# Substitutions in a nanobody against a DUF5071 domain-containing protein

The binder, a nanobody, covered a largely helical surface of a DUF5071 domain-containing protein from Planctomycetia, where aromatic and aliphatic side chains lay alongside several acidic ones. All structures and effects on binding were computed, and none was measured experimentally.

Target sequence: MTIDDDLIIRSKFDCEKVDRLIQRGYPAVAAHIPNMFQWLQDMNWPVAKKLAPFLLSIGEPICPEIRRVFDGDDPIWKYWVIVVLLTQLPPELVQPFRPDLERLATSPTPAEQAELLDEAAADLLDQLDSAPN

Starting nanobody: QVQLVESGGGLVQPGRSLRLSCAASGYLFRVLAMAWYRQAPGKQRELVASINHRGYTDYADSVKGRFTISRDNGKNTVYLQMNSLKPEDTAVYYCNVYYLDYWGQGTQVTVSS

Structure prediction before any mutation:
Amino acid sequence: MTIDDDLIIRSKFDCEKVDRLIQRGYPAVAAHIPNMFQWLQDMNWPVAKKLAPFLLSIGEPICPEIRRVFDGDDPIWKYWVIVVLLTQLPPELVQPFRPDLERLATSPTPAEQAELLDEAAADLLDQLDSAPN
Amino acid sequence: QVQLVESGGGLVQPGRSLRLSCAASGYLFRVLAMAWYRQAPGKQRELVASINHRGYTDYADSVKGRFTISRDNGKNTVYLQMNSLKPEDTAVYYCNVYYLDYWGQGTQVTVSS
């Protein structure tokens, strides 16, 4: 619950700090989840590549931050959350985002369409509907 | 869950061409960045070329001007066109989903005089 200032990621290249976050693990780093999500805005960043698998390993506790991204207005961030997190999470954790995916698939903004969010959302919806139950 | 199958490798003479294919199934091909890597015997795997979901490409310096990566989203396939092949291009070539740890089994390319 408490932020450790020594673990706040301040640079896209600060992979040593990411390694320390991973070593500390969840739930000890729970308060740092919002900061870690901020660094998923561009998966070309070295920190992002290390953070995504770690966040996936946490599971359900990352879902509030996914909600914040979808409630926001950053299509590129939404794209990365879909392709590196939602495609990999258990389908039951993805179901609450179905209305957001349906909106993206049917009523994308021009910026969202430029990032192929409509296609990504439609494909993920098909994956959810095809998943064994 | 994600399956990648490379094909198109073989034995060719220097200066000739090959086209590698990577067929993808079971995931969101159109929206993923795809890459080709290669690994020669006794060497580390190295990035050869990448193509993102918007079609922007990048290449290793050693292959610029000779190799071309492309994608066909209708066939869920990424290609590597390899022209002017040299003996140092000899390697197993792997298809990869760039930001995820999904790899194909590889296809052997041998360039021998």

Residues are numbered sequentially along each chain, not by an antibody scheme. Every substitution was made in the binder, and the residues it contacted belong to the target. Each step was compared with the parent, the best design up to that point.

## 1. Positions 31 and 32

CDR1 received glutamate in place of Val31 and phenylalanine in place of Leu32. Val31 had rested against target Glu119 and Ala120, with a backbone hydrogen bond to Tyr79, while Leu32 had touched Val83.

Modelling suggested poorer binding, and the parent was kept. The complex could not be placed reliably, although repulsion between the new glutamate and target Glu119 was a plausible cause.

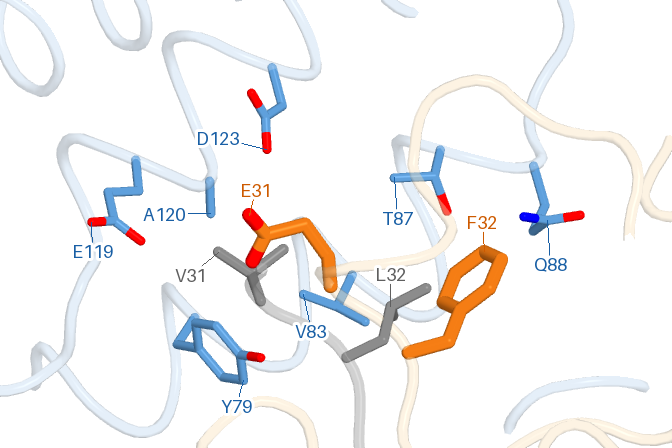
Glutamate and phenylalanine in place of Val31 and Leu32 near target Tyr79, Val83 and Glu119, with old side chains gray, new ones orange and target residues blue. These views use one predicted model apiece and draw its polar contacts as dashes; a bond that most other predictions lack is treated as absent in the text.

## 2. Positions 53 and 54

CDR2 received arginine in place of His53 and lysine in place of Arg54. His53 had contacted target Tyr79 and Leu116 and hydrogen-bonded to Tyr79 and Glu115. Arg54 had formed a salt bridge with Glu115.

With these in place, the target was predicted to be engaged better, and the variant became the parent. Both new residues formed salt bridges with Glu115. Arg53 also bonded to its backbone and still lay against Tyr79 and Leu116. A second positive charge probably suited this acidic site.

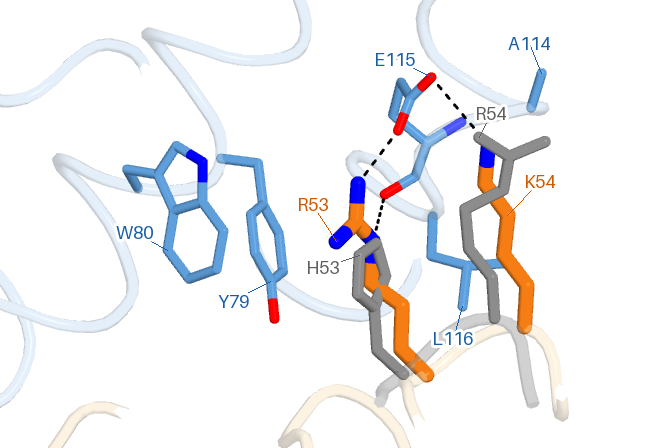
Arginine and lysine in place of His53 and Arg54, with target Tyr79, Glu115 and Leu116.

## 3. Positions 34 and 54

The binder was changed by phenylalanine in place of Met34, which had no steady target contact, and arginine in place of Lys54, which had paired with target Glu115.

The computed net effect was negligible, so the parent stayed. Phe34 likewise made no lasting contact. Arg54 exchanged the salt bridge for a hydrogen bond to the backbone of Ala114, and binder Tyr27 lost its contacts with Asp126 and Ser130.

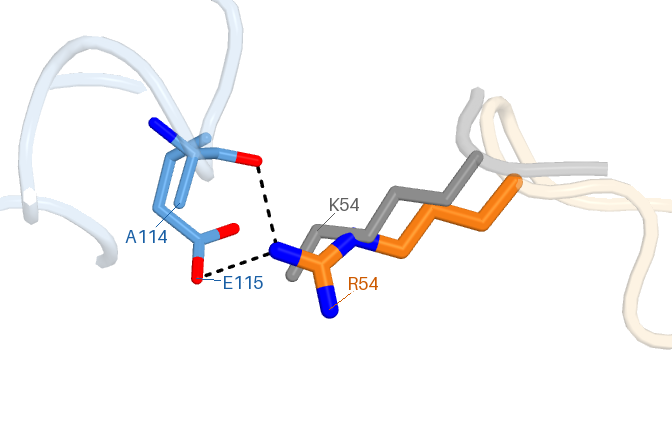
Arginine in place of Lys54, with target Ala114 and Glu115.

## 4. Positions 27 and 31

Threonine was put in place of Tyr27 and phenylalanine in place of Val31. Tyr27 had lain against target Asp126 and Gln127 and hydrogen-bonded to Ser130. Val31 had touched Leu116, Glu119 and Ala120.

The pair weakened predicted affinity and was dropped. Thr27 reached only Gln127. Phe31 kept the backbone bond to Tyr79 and added packing against Tyr79 and Asp123, but binder Arg53 lost Leu116. The shorter reach at 27 or crowding at 31 could have been responsible.

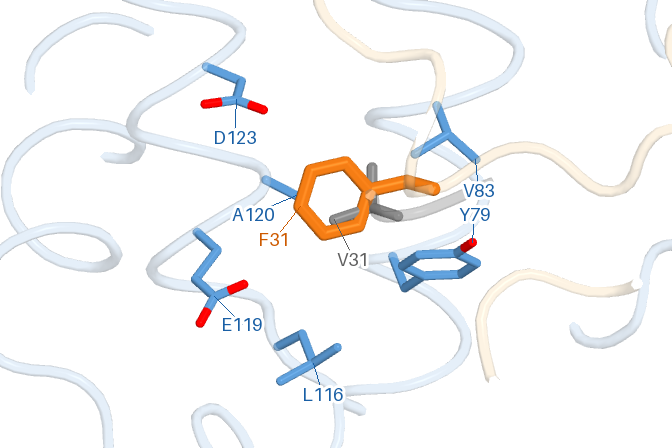
Phenylalanine in place of Val31, with target Tyr79, Leu116, Glu119 and Asp123.

## 5. Positions 27 and 53

This step introduced histidine in place of Tyr27, the partner of target Asp126, Gln127 and Ser130, and tyrosine in place of Arg53, which had bridged to Glu115 and touched Tyr79 and Leu116.

The result was a decline in modelled binding, and the parent was retained. His27 preserved the packing but not the bond to Ser130. Tyr53 kept the same neighbours, with a neutral hydrogen bond to Glu115 replacing the salt bridge. Either polar loss may have mattered.

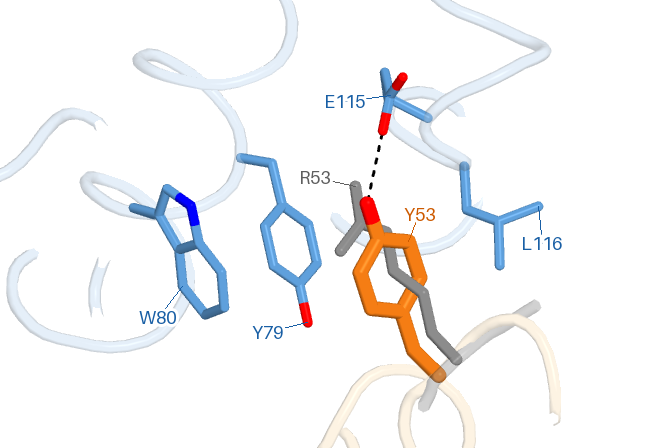
Tyrosine in place of Arg53, with target Tyr79, Glu115 and Leu116.

## 6. Positions 27 and 30

CDR1 received phenylalanine in place of Tyr27, which had bonded to target Ser130, and tyrosine in place of Arg30, which had formed a salt bridge with Glu119.

The calculations suggested much poorer binding, and neither was kept. No dependable binding geometry emerged. The removal of both the hydroxyl at 27 and the charge at 30 offered a possible explanation.

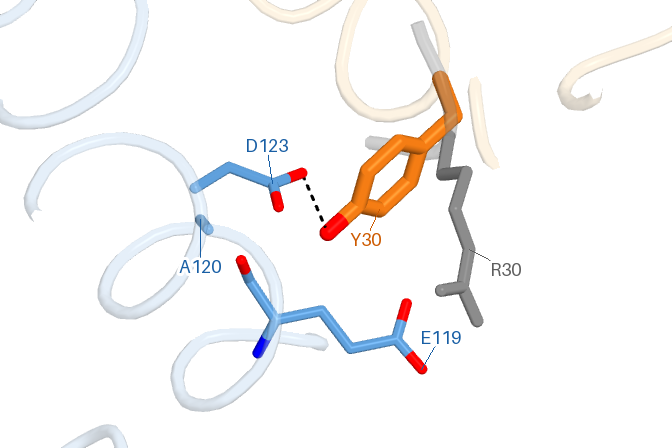
Tyrosine in place of Arg30, with target Glu119, Ala120 and Asp123.

## 7. Positions 31 and 53

Threonine was put in place of Val31, the neighbour of target Leu116, Glu119 and Ala120, and lysine in place of Arg53, a salt-bridge partner of Glu115.

The variant was predicted to engage the target less well than the parent and was set aside. Lys53 preserved the arginine's contacts, but Thr31 no longer touched Leu116. Binder Lys54 also lost its salt bridge, and Tyr27 lost Asp126 and Ser130. A hydroxyl at 31 may have fitted poorly beside the nonpolar Leu116 and Ala120.

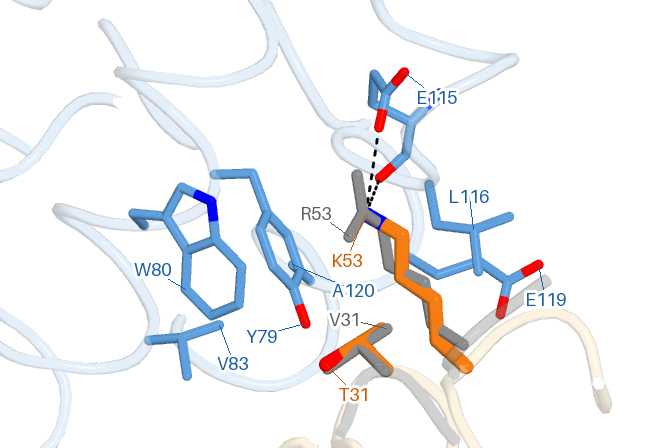
Threonine and lysine in place of Val31 and Arg53, with target Glu115, Leu116 and Ala120.

## 8. Positions 27 and 30

The binder was changed by arginine in place of Tyr27, which had spanned target Asp126, Gln127 and Ser130, and aspartate in place of Arg30, which had paired with Glu119.

Predicted binding was impaired, and the parent stood. The binder's position was too uncertain to assign contacts, but a negative charge at 30 would be expected to repel Glu119 and nearby Asp123.

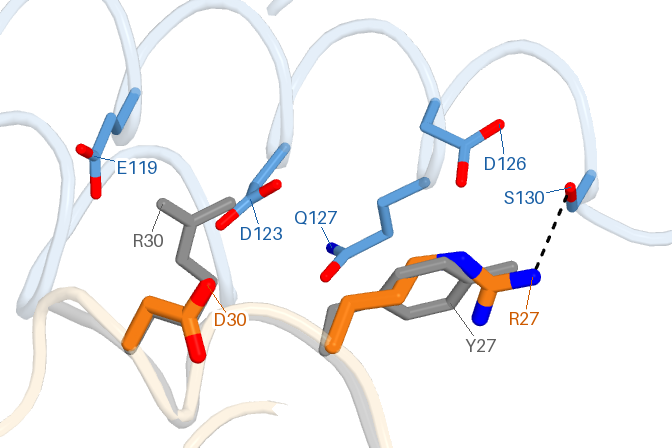
Arginine and aspartate in place of Tyr27 and Arg30, with target Glu119, Asp123, Asp126 and Ser130.

## 9. Positions 30 and 102

Proline was put in place of Arg30, the partner of target Glu119, and valine in place of CDR3 residue Tyr102, which had hydrogen-bonded to Gln88.

These substitutions lowered computed affinity and were not carried forward. Pro30 only grazed Glu119 and Asp123, and Val102 made no stable contact. Neither side chain could supply its predecessor's polar interaction, which probably explained the result.

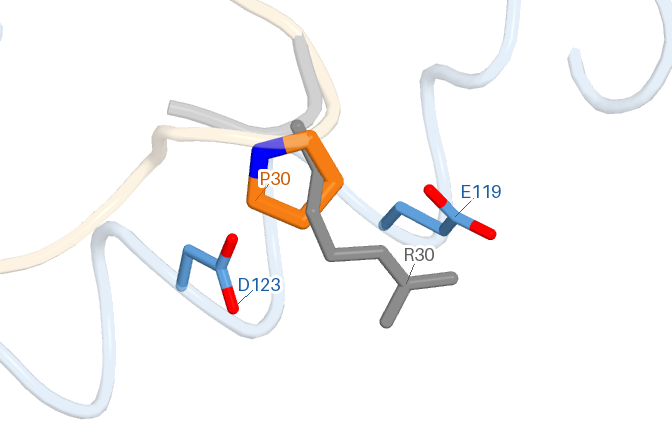
Proline in place of Arg30, with target Glu119 and Asp123.

## 10. Positions 28 and 53

This step introduced phenylalanine in place of Leu28, which had touched target Thr87, Ala120 and Asp123, and lysine in place of Arg53, which had bonded to both the side chain and backbone of Glu115.

Modelled binding improved, giving a new parent. Phe28 gave up Ala120 but additionally reached Leu124 and Gln127, and its backbone bonded to Asp123. Lys53 kept the salt bridge without the backbone bond. The ring's broader coverage was the likelier benefit, although it was not tested alone.

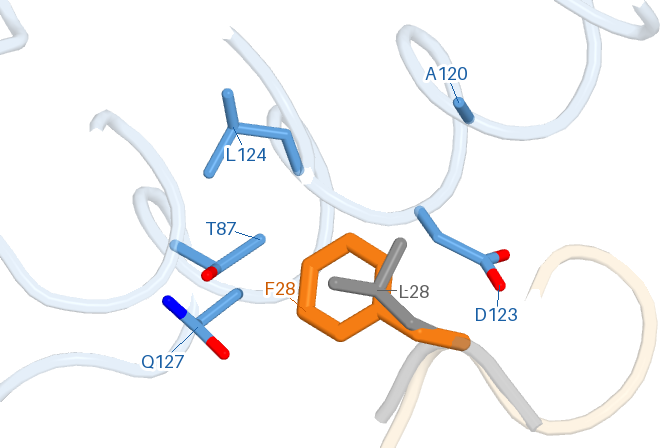
Phenylalanine in place of Leu28, with target Thr87, Asp123, Leu124 and Gln127.

## 11. Positions 28 and 32

CDR1 received glycine in place of Phe28, which had covered target Thr87, Asp123, Leu124 and Gln127, and phenylalanine in place of Leu32, beside Val83.

Modelling suggested far poorer binding, so the parent was kept. Gly28 merely brushed Asp123, while Phe32 maintained contact with Val83. Binder Leu100 and Tyr102 gained contacts with Gln88, but these apparently could not offset the missing ring at 28.

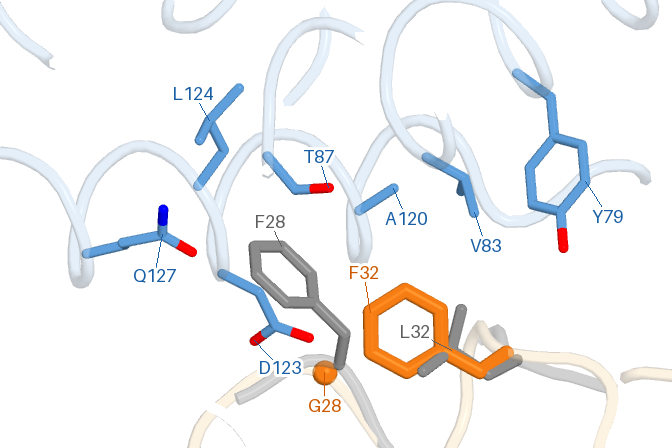
Glycine and phenylalanine in place of Phe28 and Leu32, with target Val83, Thr87, Asp123 and Leu124.

## 12. Positions 31 and 100

Serine was put in place of Val31, which had touched target Leu116, Glu119 and Ala120, and glutamine in place of CDR3 residue Leu100, which had rested on Val84.

The predicted engagement was much worse than the parent's, and both were discarded. The model settled on no reliable arrangement. Each substitution put a polar group at a hydrophobic contact, which was probably unfavorable.

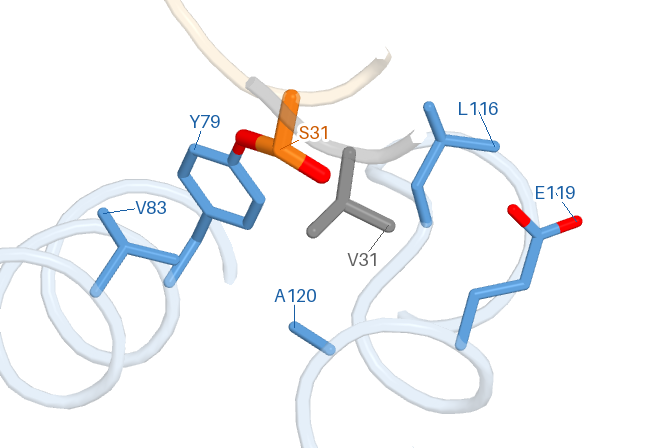
Serine in place of Val31, with target Tyr79, Leu116, Glu119 and Ala120.

## 13. Positions 53 and 99

The binder was changed by arginine in place of Lys53, which had paired with target Glu115, and phenylalanine in place of Tyr99. This CDR3 tyrosine had lain against Met43, Asn44, Lys49 and Trp80 and hydrogen-bonded to Asn44.

An enhancement of binding was predicted, and the variant became the parent. Arg53 restored the bond to the Glu115 backbone. Phe99 kept the packing without the Asn44 bond, suggesting that the ring mattered more than its hydroxyl.

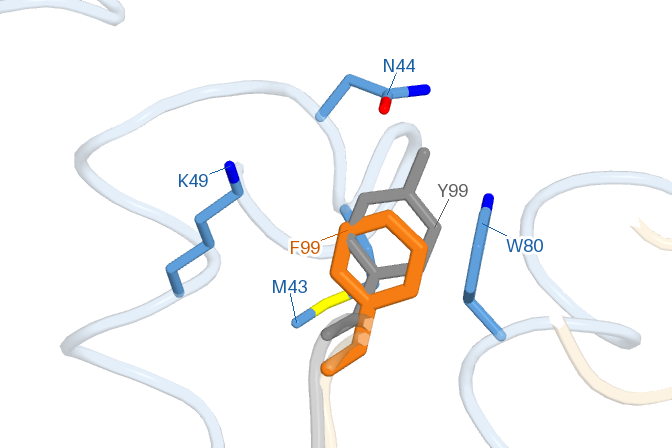
Phenylalanine in place of Tyr99, with target Met43, Asn44, Lys49 and Trp80.

## 14. Positions 54 and 99

Tyrosine was put in place of Lys54, a partner of target Glu115, and methionine in place of Phe99, which had sat among Met43, Asn44, Lys49 and Trp80.

The pair sharply weakened predicted affinity and was dropped. Contacts could not be assigned with confidence. Losing the charge at 54, the flat aromatic surface at 99, or both might have accounted for it.

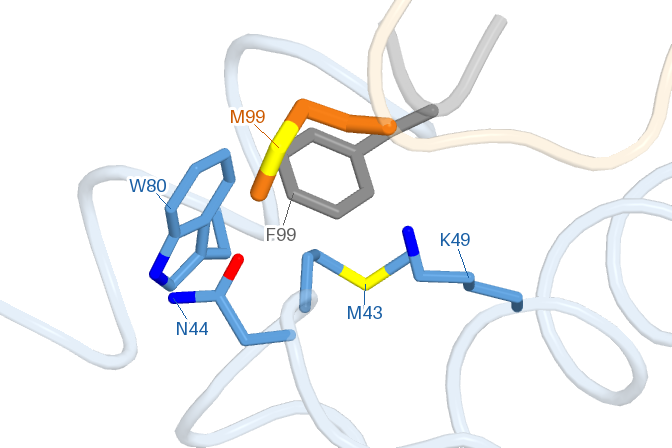
Methionine in place of Phe99, with target Met43, Asn44, Lys49 and Trp80.

## 15. Positions 32 and 34

This step introduced phenylalanine in place of both Leu32, by then only lightly touching target Tyr79 and Val83, and Met34, which had no persistent contact.

Computed binding improved, and both were adopted. Phe32 packed against Val83, while Phe34 still made no steady contact. Binder Leu100 and Tyr102 gained Gln88, although Gln1 lost a backbone bond to Gln127. The larger ring may have filled the space beside Val83 better. Its presence in the variants of steps 1 and 11 suggested that the accompanying substitutions had caused those declines.

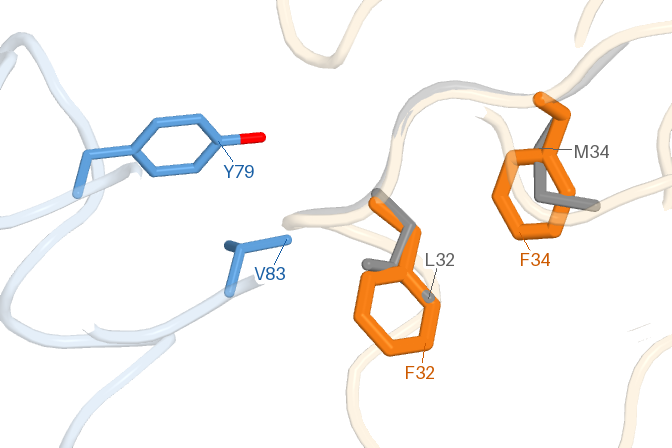
Phenylalanine in place of Leu32 and Met34, with target Tyr79 and Val83.

## 16. Positions 33 and 98

Proline was put in place of Ala33 in CDR1 and glutamate in place of Tyr98 in CDR3. The old residues had made only marginal contact with target Tyr79 and Lys49, respectively.

Modelling suggested better binding, and both were kept. Pro33 settled against Trp80, a favorable type of ring contact, and may also have stiffened the loop. Glu98 scarcely reached Asn44, so its contacts explained little.

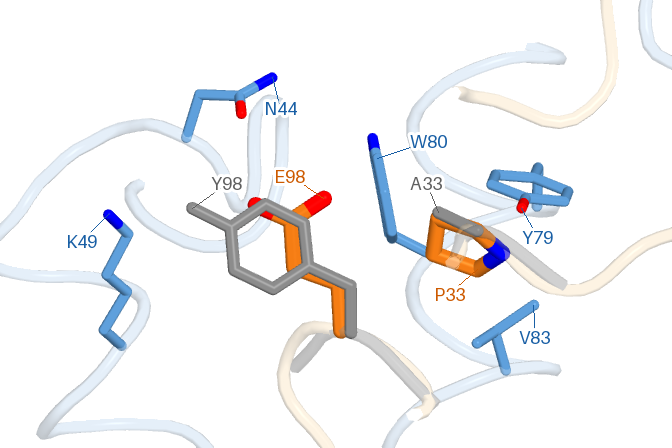
Proline and glutamate in place of Ala33 and Tyr98, with target Asn44, Lys49, Tyr79 and Trp80.

## The final design and the target's preferences

The variant from step 16 was the best overall, with a confidently modelled interface and far better predicted binding than the start. It differed by Phe28, Phe32, Pro33, Phe34, Arg53, Lys54, Glu98 and Phe99.

Final nanobody: QVQLVESGGGLVQPGRSLRLSCAASGYFFRVFPFAWYRQAPGKQRELVASINRKGYTDYADSVKGRFTISRDNGKNTVYLQMNSLKPEDTAVYYCNVEFLDYWGQGTQVTVSS

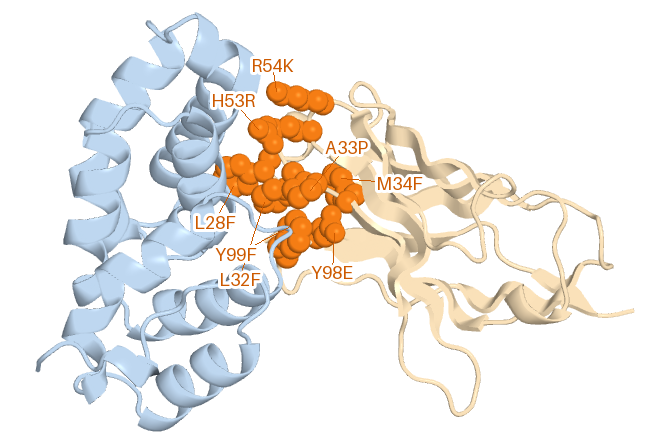
The final complex, with the target pale blue, the binder pale orange and side chains that differ from the start as orange spheres.

Substitutions came in pairs, so individual preferences remained inferences. The predictions favored positive charge facing the target's acidic residues: binder Arg30 at Glu119, and Arg53 and Lys54 at Glu115. They favored phenylalanine at binder position 28 over Thr87 and Leu124, at 32 against Val83, and at 99 beside Met43 and Trp80, with Pro33 also on Trp80. Aliphatic side chains suited position 31, where valine met Leu116 and Ala120, and position 100, where leucine met Val84. Binder Tyr27 and Tyr102 supplied hydrogen bonds to Ser130 and Gln88.

The predictions argued against acidic residues at binder positions 30 and 31, loss of positive charge at 30, 53 or 54, and polar side chains at 31 or 100. They also disfavored variants that enlarged Val31, replaced Tyr27 or removed the ring at 28 or 99.